Interviewer: A tyrosine sits on a helix of the site, with cysteines nearby in the sequence and phenylalanines in the loops. It belongs to WhiB, a transcriptional regulator from Actinomycetes.

The target sequence is MEDAACRDVDPELFFPISDRGPGAQQAAEAKAICGRCPVRDRCLSYALDAGLDFGIFGGLTQEERRELTRRRRTADSESSTGAGAA

The starting minibinder, 93 residues long, is SFRLRRVRELIDETIDEIEKSGRMTPKIERNQDRINRYLREMMPTPSSSEGKYRLTKLLGYLFMIYIMQDTFDSEEDLLAYVLDFMKYIRRNL

A model of the two together, with the target as the first chain:
């Protein structure tokens, strides 16, 4: 159960039609399983690099991953703007 | 459109290779990469949310194969996992 948690469940659990309303319980279950997965961080990194717009990966929903990407782009822009001072 | 036909062909070929060889062969790995590339190239093509959801879900299933392949203790279990996912993707194309 521990090391195989992510692979032993129905993969549809990680692809709720909606992350809100009826799908919120499904998303919460998927996140709980990701929290026990030994490859969670690698899964999240790969999903961010691939730019996946749906699905629960690394314990994050598509919106949460989109927000992380936005924060990274903002940080990159601030770094570029401030690079001459640092 | 026509890339979907090629994806179906690659999936069918991959299922056949798994069933015939019973091993993770380089052909299976190459076909997984090809399927991934075709699906990613198709992502900008659908203008509807439904089409994008379908392609992203199929990419997600392939992605789970890549992520989980190192977690299996035996090649038999890995092949069963890959086979199940390929059949599922095939059925949903």
């Amino acid at each position: 159960m521990e090391d195989a948690a992510c692979r032993d469940v129905d993969p549809e659990l990680f692809f709720p039609i909606s992350d809100r309303g009826p799908g919120a319980q499904q998303a919460a279950e998927a996140k709980a399983i990701c929290g026990r997965c030994p490859v969670r961080d690698r899964c999240l990194s790969y999903a961010l690099d691939a730019g996946l717009d749906f699905g629960i990966f690394g314990g994050l929903t598509q919106e949460e991953r989109r927000e992380l990407t936005r924060r990274r782009r903002t940080a990159d822009s601030e770094s570029s703007t401030g690079a001459g001072a640092a | 459109s026509f890339r979907l036909r090629r994806v179906r062909e690659l999936i069918d070929e991959t299922i056949d290779e798994i069933e015939k060889s019973g091993r993770m062969t380089p052909k299976i790995e190459r076909n997984q990469d090809r399927i991934n590339r075709y699906l990613r190239e198709m992502m900008p093509t659908p203008s509807s949310s439904e089409g994008k959801y379908r392609l992203t879900k199929l990419l997600g299933y392939l992605f789970m194969i890549y992520i989980m392949q190192d977690t299996f203790d035996s090649e038999e279990d890995l092949l069963a996992y890959v086979l199940d996912f390929m059949k599922y993707i095939r059925r949903n194309l």

Where does that design stand?

Designer: It has no reliable predicted placement on the target. Every structure and binding verdict here comes from computation, and none is measured.

Interviewer: Is there any binding benefit from T56D?

Designer: Yes, a predicted benefit, and it becomes the running best. The binder now settles into a definite position. Asp56, on its third helix, lies against target Leu52 and Phe54 and hydrogen-bonds to the backbone of Asp53 and Phe54. A carboxylate suits backbone NH groups, which probably outweighs the like charge of target Asp53 nearby.

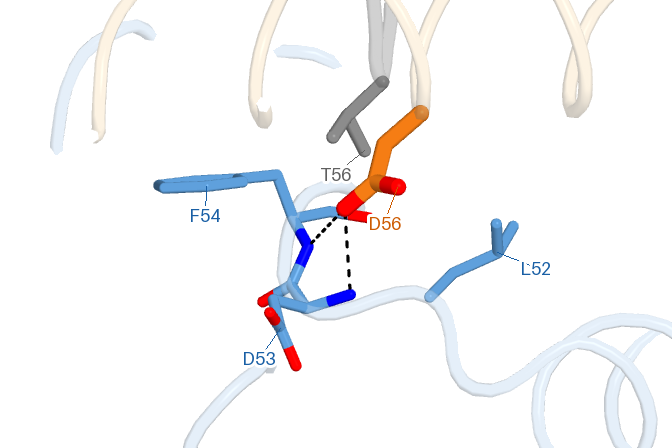
T56D beside target Leu52, Asp53 and Phe54, with the old side chain gray, the new one orange and target residues blue. Throughout, dashed lines are the polar contacts of just the one model drawn; the description keeps to bonds found in a majority of the models.

Interviewer: Would L59F/F72T/Y88W outcompete the running best?

Designer: No, it is predicted to lose, so it is dropped. The original side chains touch target Leu52, Arg7 and Pro11 respectively, and the variant cannot be placed with confidence. Added bulk or the lost ring at 72 might be responsible, but the swaps aren't separated.

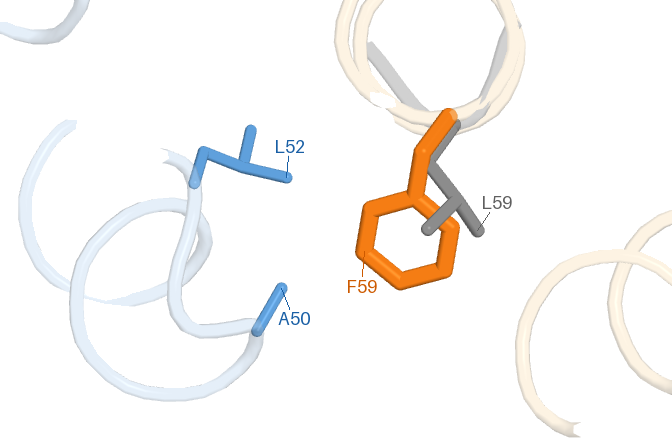
L59F near target Ala50 and Leu52.

Interviewer: Should I67A/M68E/Y88H go into affinity maturation?

Designer: Yes, it seems to boost predicted binding, and we carry it forward. Ala67 keeps target Val39 and Tyr46, gives up Cys43 and gains a backbone hydrogen bond to Arg42. Glu68 retains Arg7 and Val39 from methionine's wider reach. His88 trades contact with Pro11 for a hydrogen bond to Glu12, while binder Met64 shifts from Cys6 to Pro11 and Phe14. The helix may seat better, though no single swap can claim that.

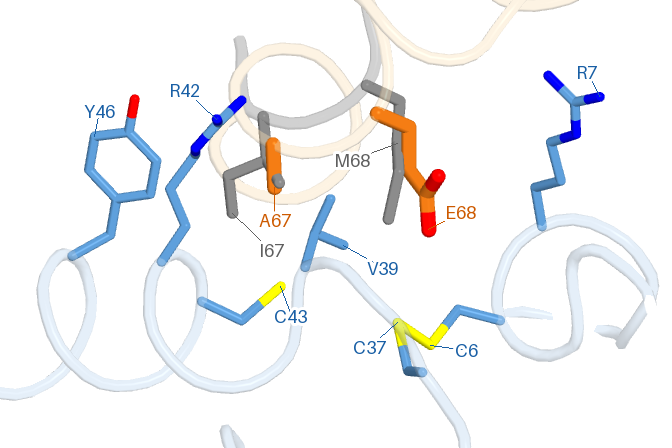
I67A and M68E with target Arg7, Val39, Arg42, Cys43 and Tyr46.

Interviewer: Does Y61W cost us anything?

Designer: No cost; predicted binding holds, and the running best stays. Tyr61 rests on target Pro11 and Phe15 and hydrogen-bonds to Glu12. Tryptophan touches Pro11 and Glu12 and bonds to the Pro11 backbone instead. Binder Met64 loses Pro11 and Thr71 loses a hydrogen bond to Arg7, so it looks like an even trade.

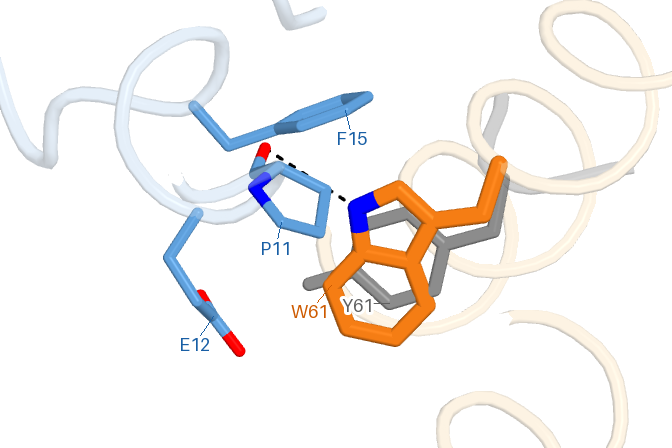
Y61W with target Pro11, Glu12 and Phe15.

Interviewer: How does D56S/Y61F/A67I look for binding?

Designer: Very poor; predicted binding deteriorates sharply, and we discard it. No dependable placement remains. It removes the Asp56 carboxylate and the Tyr61 hydroxyl, and restores bulk beside target Arg42. I suspect the carboxylate, since the start also lacked a settled position with threonine there, but this round can't establish that.

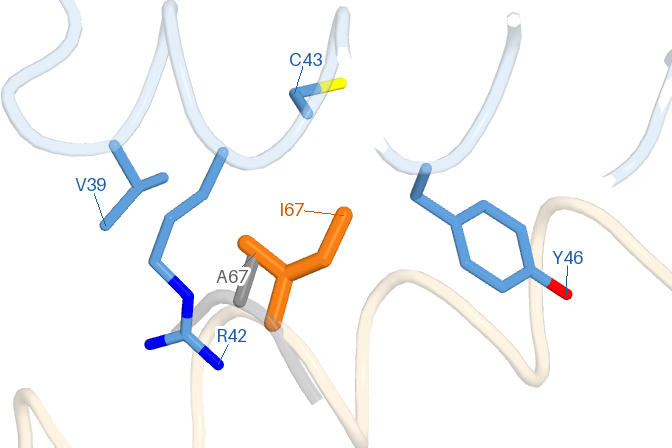
A67I with target Val39, Arg42, Cys43 and Tyr46.

Interviewer: Any binding benefit from Y61N?

Designer: None. It's a large predicted liability and is left behind. The model no longer places the binder reliably. Asparagine can hydrogen-bond, but offers no ring to cover target Pro11 and Phe15. With tryptophan tolerated, I infer that this position needs a broad aromatic face.

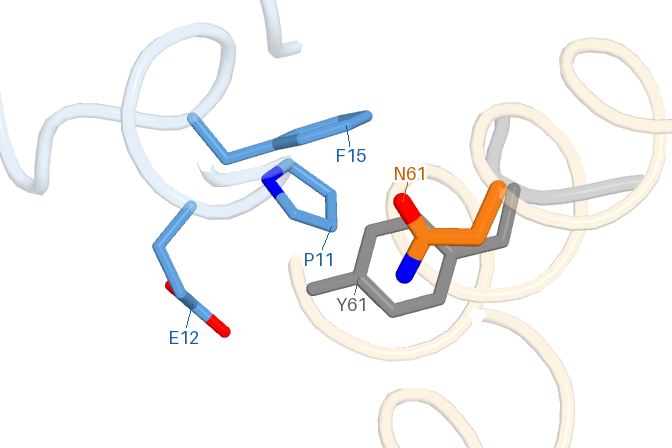
Y61N with target Pro11, Glu12 and Phe15.

Interviewer: Would E68D/D70N outcompete the running best?

Designer: No, it is predicted to lose heavily, so we keep what we have. Glu68 reaches target Arg7 and Val39, and Asp70 forms a salt bridge with Arg42. Shortening one and neutralizing the other leaves no convincing complex, and either could be the cause.

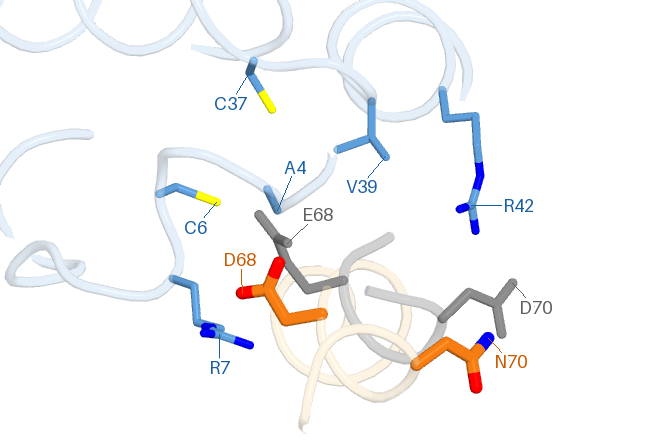
E68D and D70N near target Arg7, Val39 and Arg42.

Interviewer: Should L59G go into affinity maturation?

Designer: No, it seems to undermine predicted binding. Leu59 covers target Leu52, whereas glycine offers only a backbone hydrogen bond to Tyr46. Binder Phe63 slides from Ala50 and Leu52 toward Arg42 and Cys43, and binder Tyr66 loses Tyr46. The leucine probably holds this hydrophobic patch in register, and glycine may also loosen the helix.

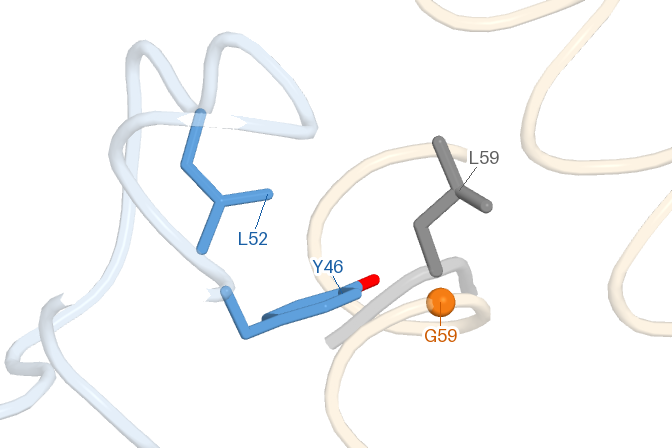
L59G with target Tyr46 and Leu52.

Interviewer: Does K52R/F85H cost us anything?

Designer: No, it gains predicted binding and becomes the running best. Arg52 keeps lysine's hydrogen bond to the target Gly51 backbone, its salt bridge with Asp53 and its contact with Phe54, and now also lies against Asp53. His85 touches Pro11 as phenylalanine did, while binder Tyr61 loses Phe15. Such small shifts don't clearly explain the gain.

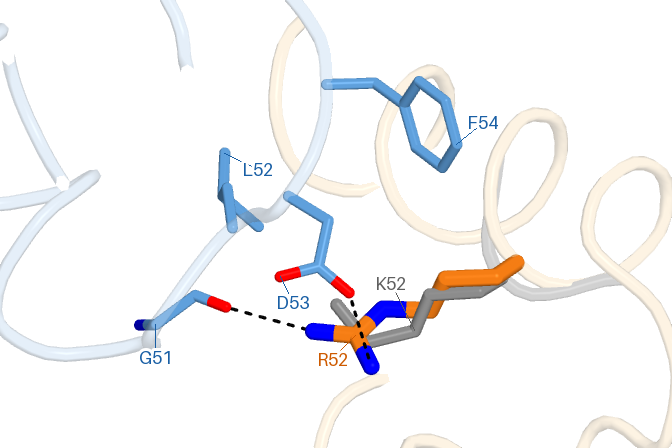
K52R with target Gly51, Leu52, Asp53 and Phe54.

Interviewer: How does R52V/K57Y/Y81M look?

Designer: Very poor; modelled binding falls steeply, and it is set aside. The binder has no trustworthy position. Arg52 and Lys57 had formed salt bridges with target Asp53 and Glu12, and Tyr81 had leaned on Arg7. Removing positive charges that face acidic residues is a plausible cause, though the lost ring may contribute.

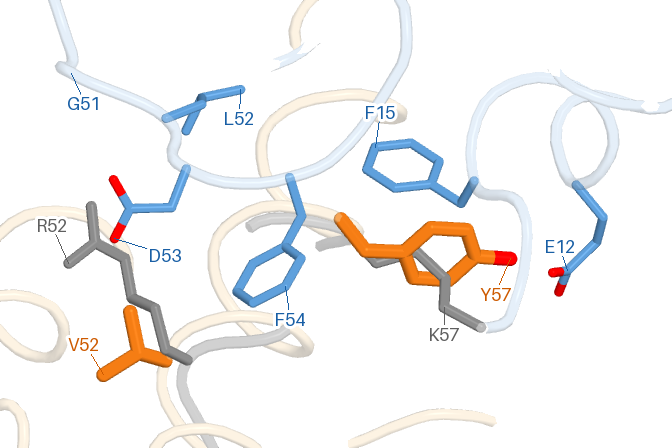
R52V and K57Y, laid onto the earlier design's pose, near target Glu12, Phe15, Asp53 and Phe54.

Interviewer: Any binding benefit from E68Q/H85K?

Designer: No predicted benefit and no harm, so the running best stands. Gln68 still touches target Arg7 and Val39, and Lys85 still meets Pro11. Binder Lys57 adds contact with Glu12, and Tyr61 regains Phe15. Reach may matter more than charge at 68.

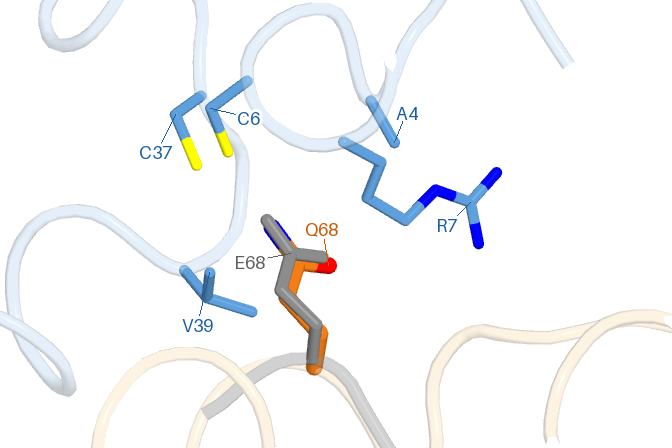
E68Q near target Cys6, Arg7 and Val39.

Interviewer: Would Y61F outcompete the running best?

Designer: Plausibly not; they look evenly matched in the prediction, and tyrosine stays. Phenylalanine gives up the hydrogen bond to target Glu12 but touches Pro11, Glu12 and Phe15, while binder Asn92 picks up a bond to Glu12. The ring appears to matter more than the hydroxyl.

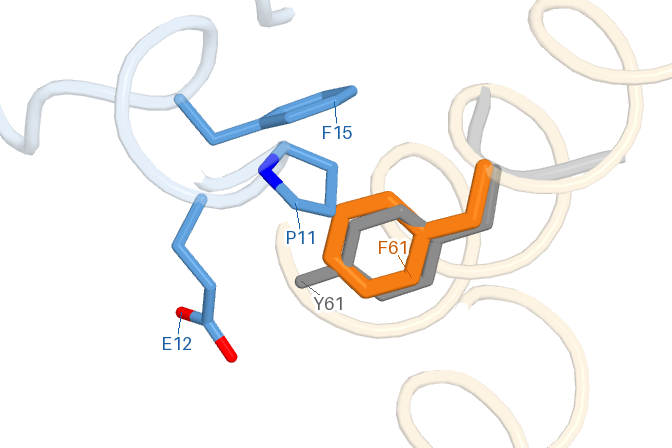
Y61F with target Pro11, Glu12 and Phe15.

Interviewer: Should Y61R/T71I/F72A go into affinity maturation?

Designer: No, it seems to undermine predicted binding severely. Arg61 keeps target Pro11 but loses the Glu12 bond. Thr71 had hydrogen-bonded to Arg7, including through its backbone, whereas isoleucine only grazes Asp3, Ala4, Pro38 and Val39. Ala72 lets go of Arg7, and binder Ala67 loses its Arg42 bond and Tyr46. A new salt bridge from Glu68 to Arg7 apparently can't compensate, though the blame can't be apportioned.

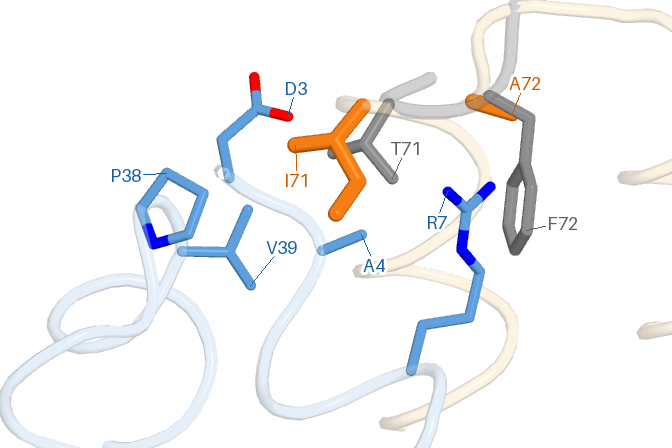
T71I and F72A near target Asp3, Ala4, Arg7, Pro38 and Val39.

Interviewer: Does Y53S/Y61F/F63I cost us anything?

Designer: No, it gains predicted binding, and all of it carries forward. Ser53 keeps target Phe54 but drops tyrosine's contact and backbone bond with Phe15, which Phe61 now touches along with Pro11. Ile63 keeps Tyr46 and Leu52 and exchanges Ala50 for Phe57. Binder Met64 also reaches Phe57 and Lys57 reaches Phe54, although Arg52 loses Phe54 and its Asp53 salt bridge. Smaller side chains may let the helix nestle closer. Y61F alone was neutral, which points to the other swaps or the combination.

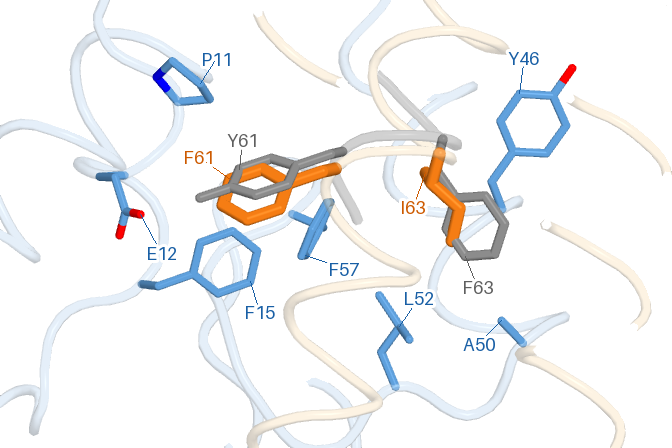
F63I and Y61F with target Pro11, Phe15, Tyr46, Leu52 and Phe57.

Interviewer: How does T14V look?

Designer: Unremarkable, with predicted binding unchanged, so it isn't kept. This position on the binder's first helix makes no lasting contact with the target as either residue.

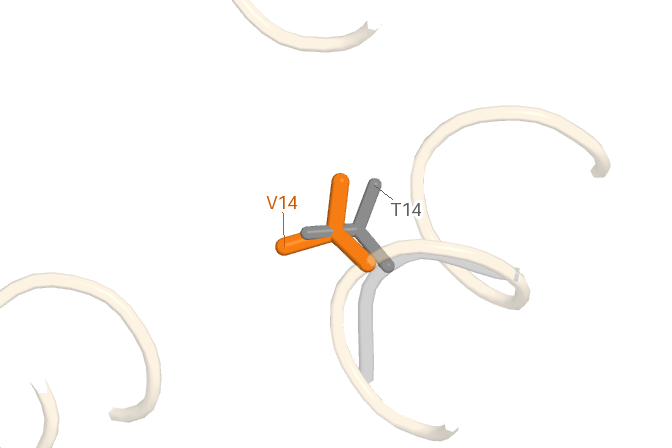
T14V, with no target residue close enough to be drawn.

Interviewer: Any binding benefit from E50P?

Designer: Yes, a predicted benefit, and it is kept. Neither side chain stays in touch with the target, so contacts don't explain it. Proline might stiffen the loop before the third helix, or shedding a negative charge might help against an acidic target.

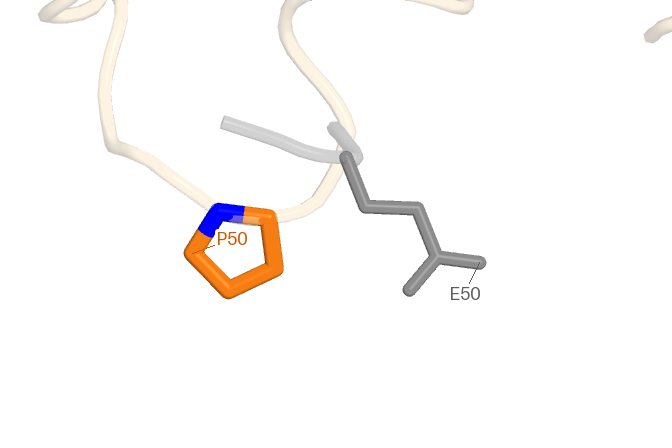
E50P, with no target residue near enough to be shown.

Interviewer: Which design is best overall?

Designer: The one carrying E50P/K52R/Y53S/T56D/Y61F/F63I/I67A/M68E/F85H/Y88H. It has a confidently modelled interface and far better predicted binding than the start.

Its sequence is SFRLRRVRELIDETIDEIEKSGRMTPKIERNQDRINRYLREMMPTPSSSPGRSRLDKLLGFLIMIYAEQDTFDSEEDLLAYVLDHMKHIRRNL

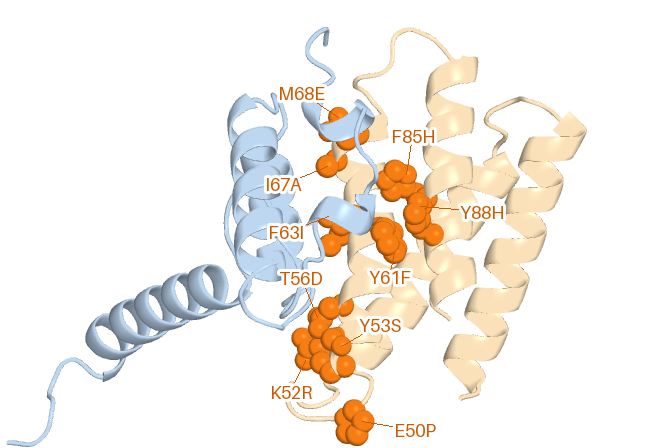
The whole final complex, with the target pale blue, the binder pale orange and side chains that differ from the start as orange spheres.

Interviewer: So what does this target want from a binder?

Designer: The predictions favor a helix laid along its hydrophobic surface, with polar anchors at both ends. Binder Asp56 meets the backbone of the target's Asp53 loop, Leu59 and Ile63 cover Leu52, and Met64 meets Pro11, Phe14, Phe15 and Phe57. Position 61 favors an aromatic ring against Pro11, and the small residues at 53 and 67 each arrived in an improving combination.

Around that core, the favored design pairs binder Lys57 with target Glu12, Asp70 with Arg42, and Arg40, untested here, with Asp49. Binder Thr71, Phe72, Tyr81 and a long polar side chain at 68 surround target Arg7. The predictions argue against glycine at 59, asparagine at 61, and combinations that strip away the charged anchors or the contacts around Arg7.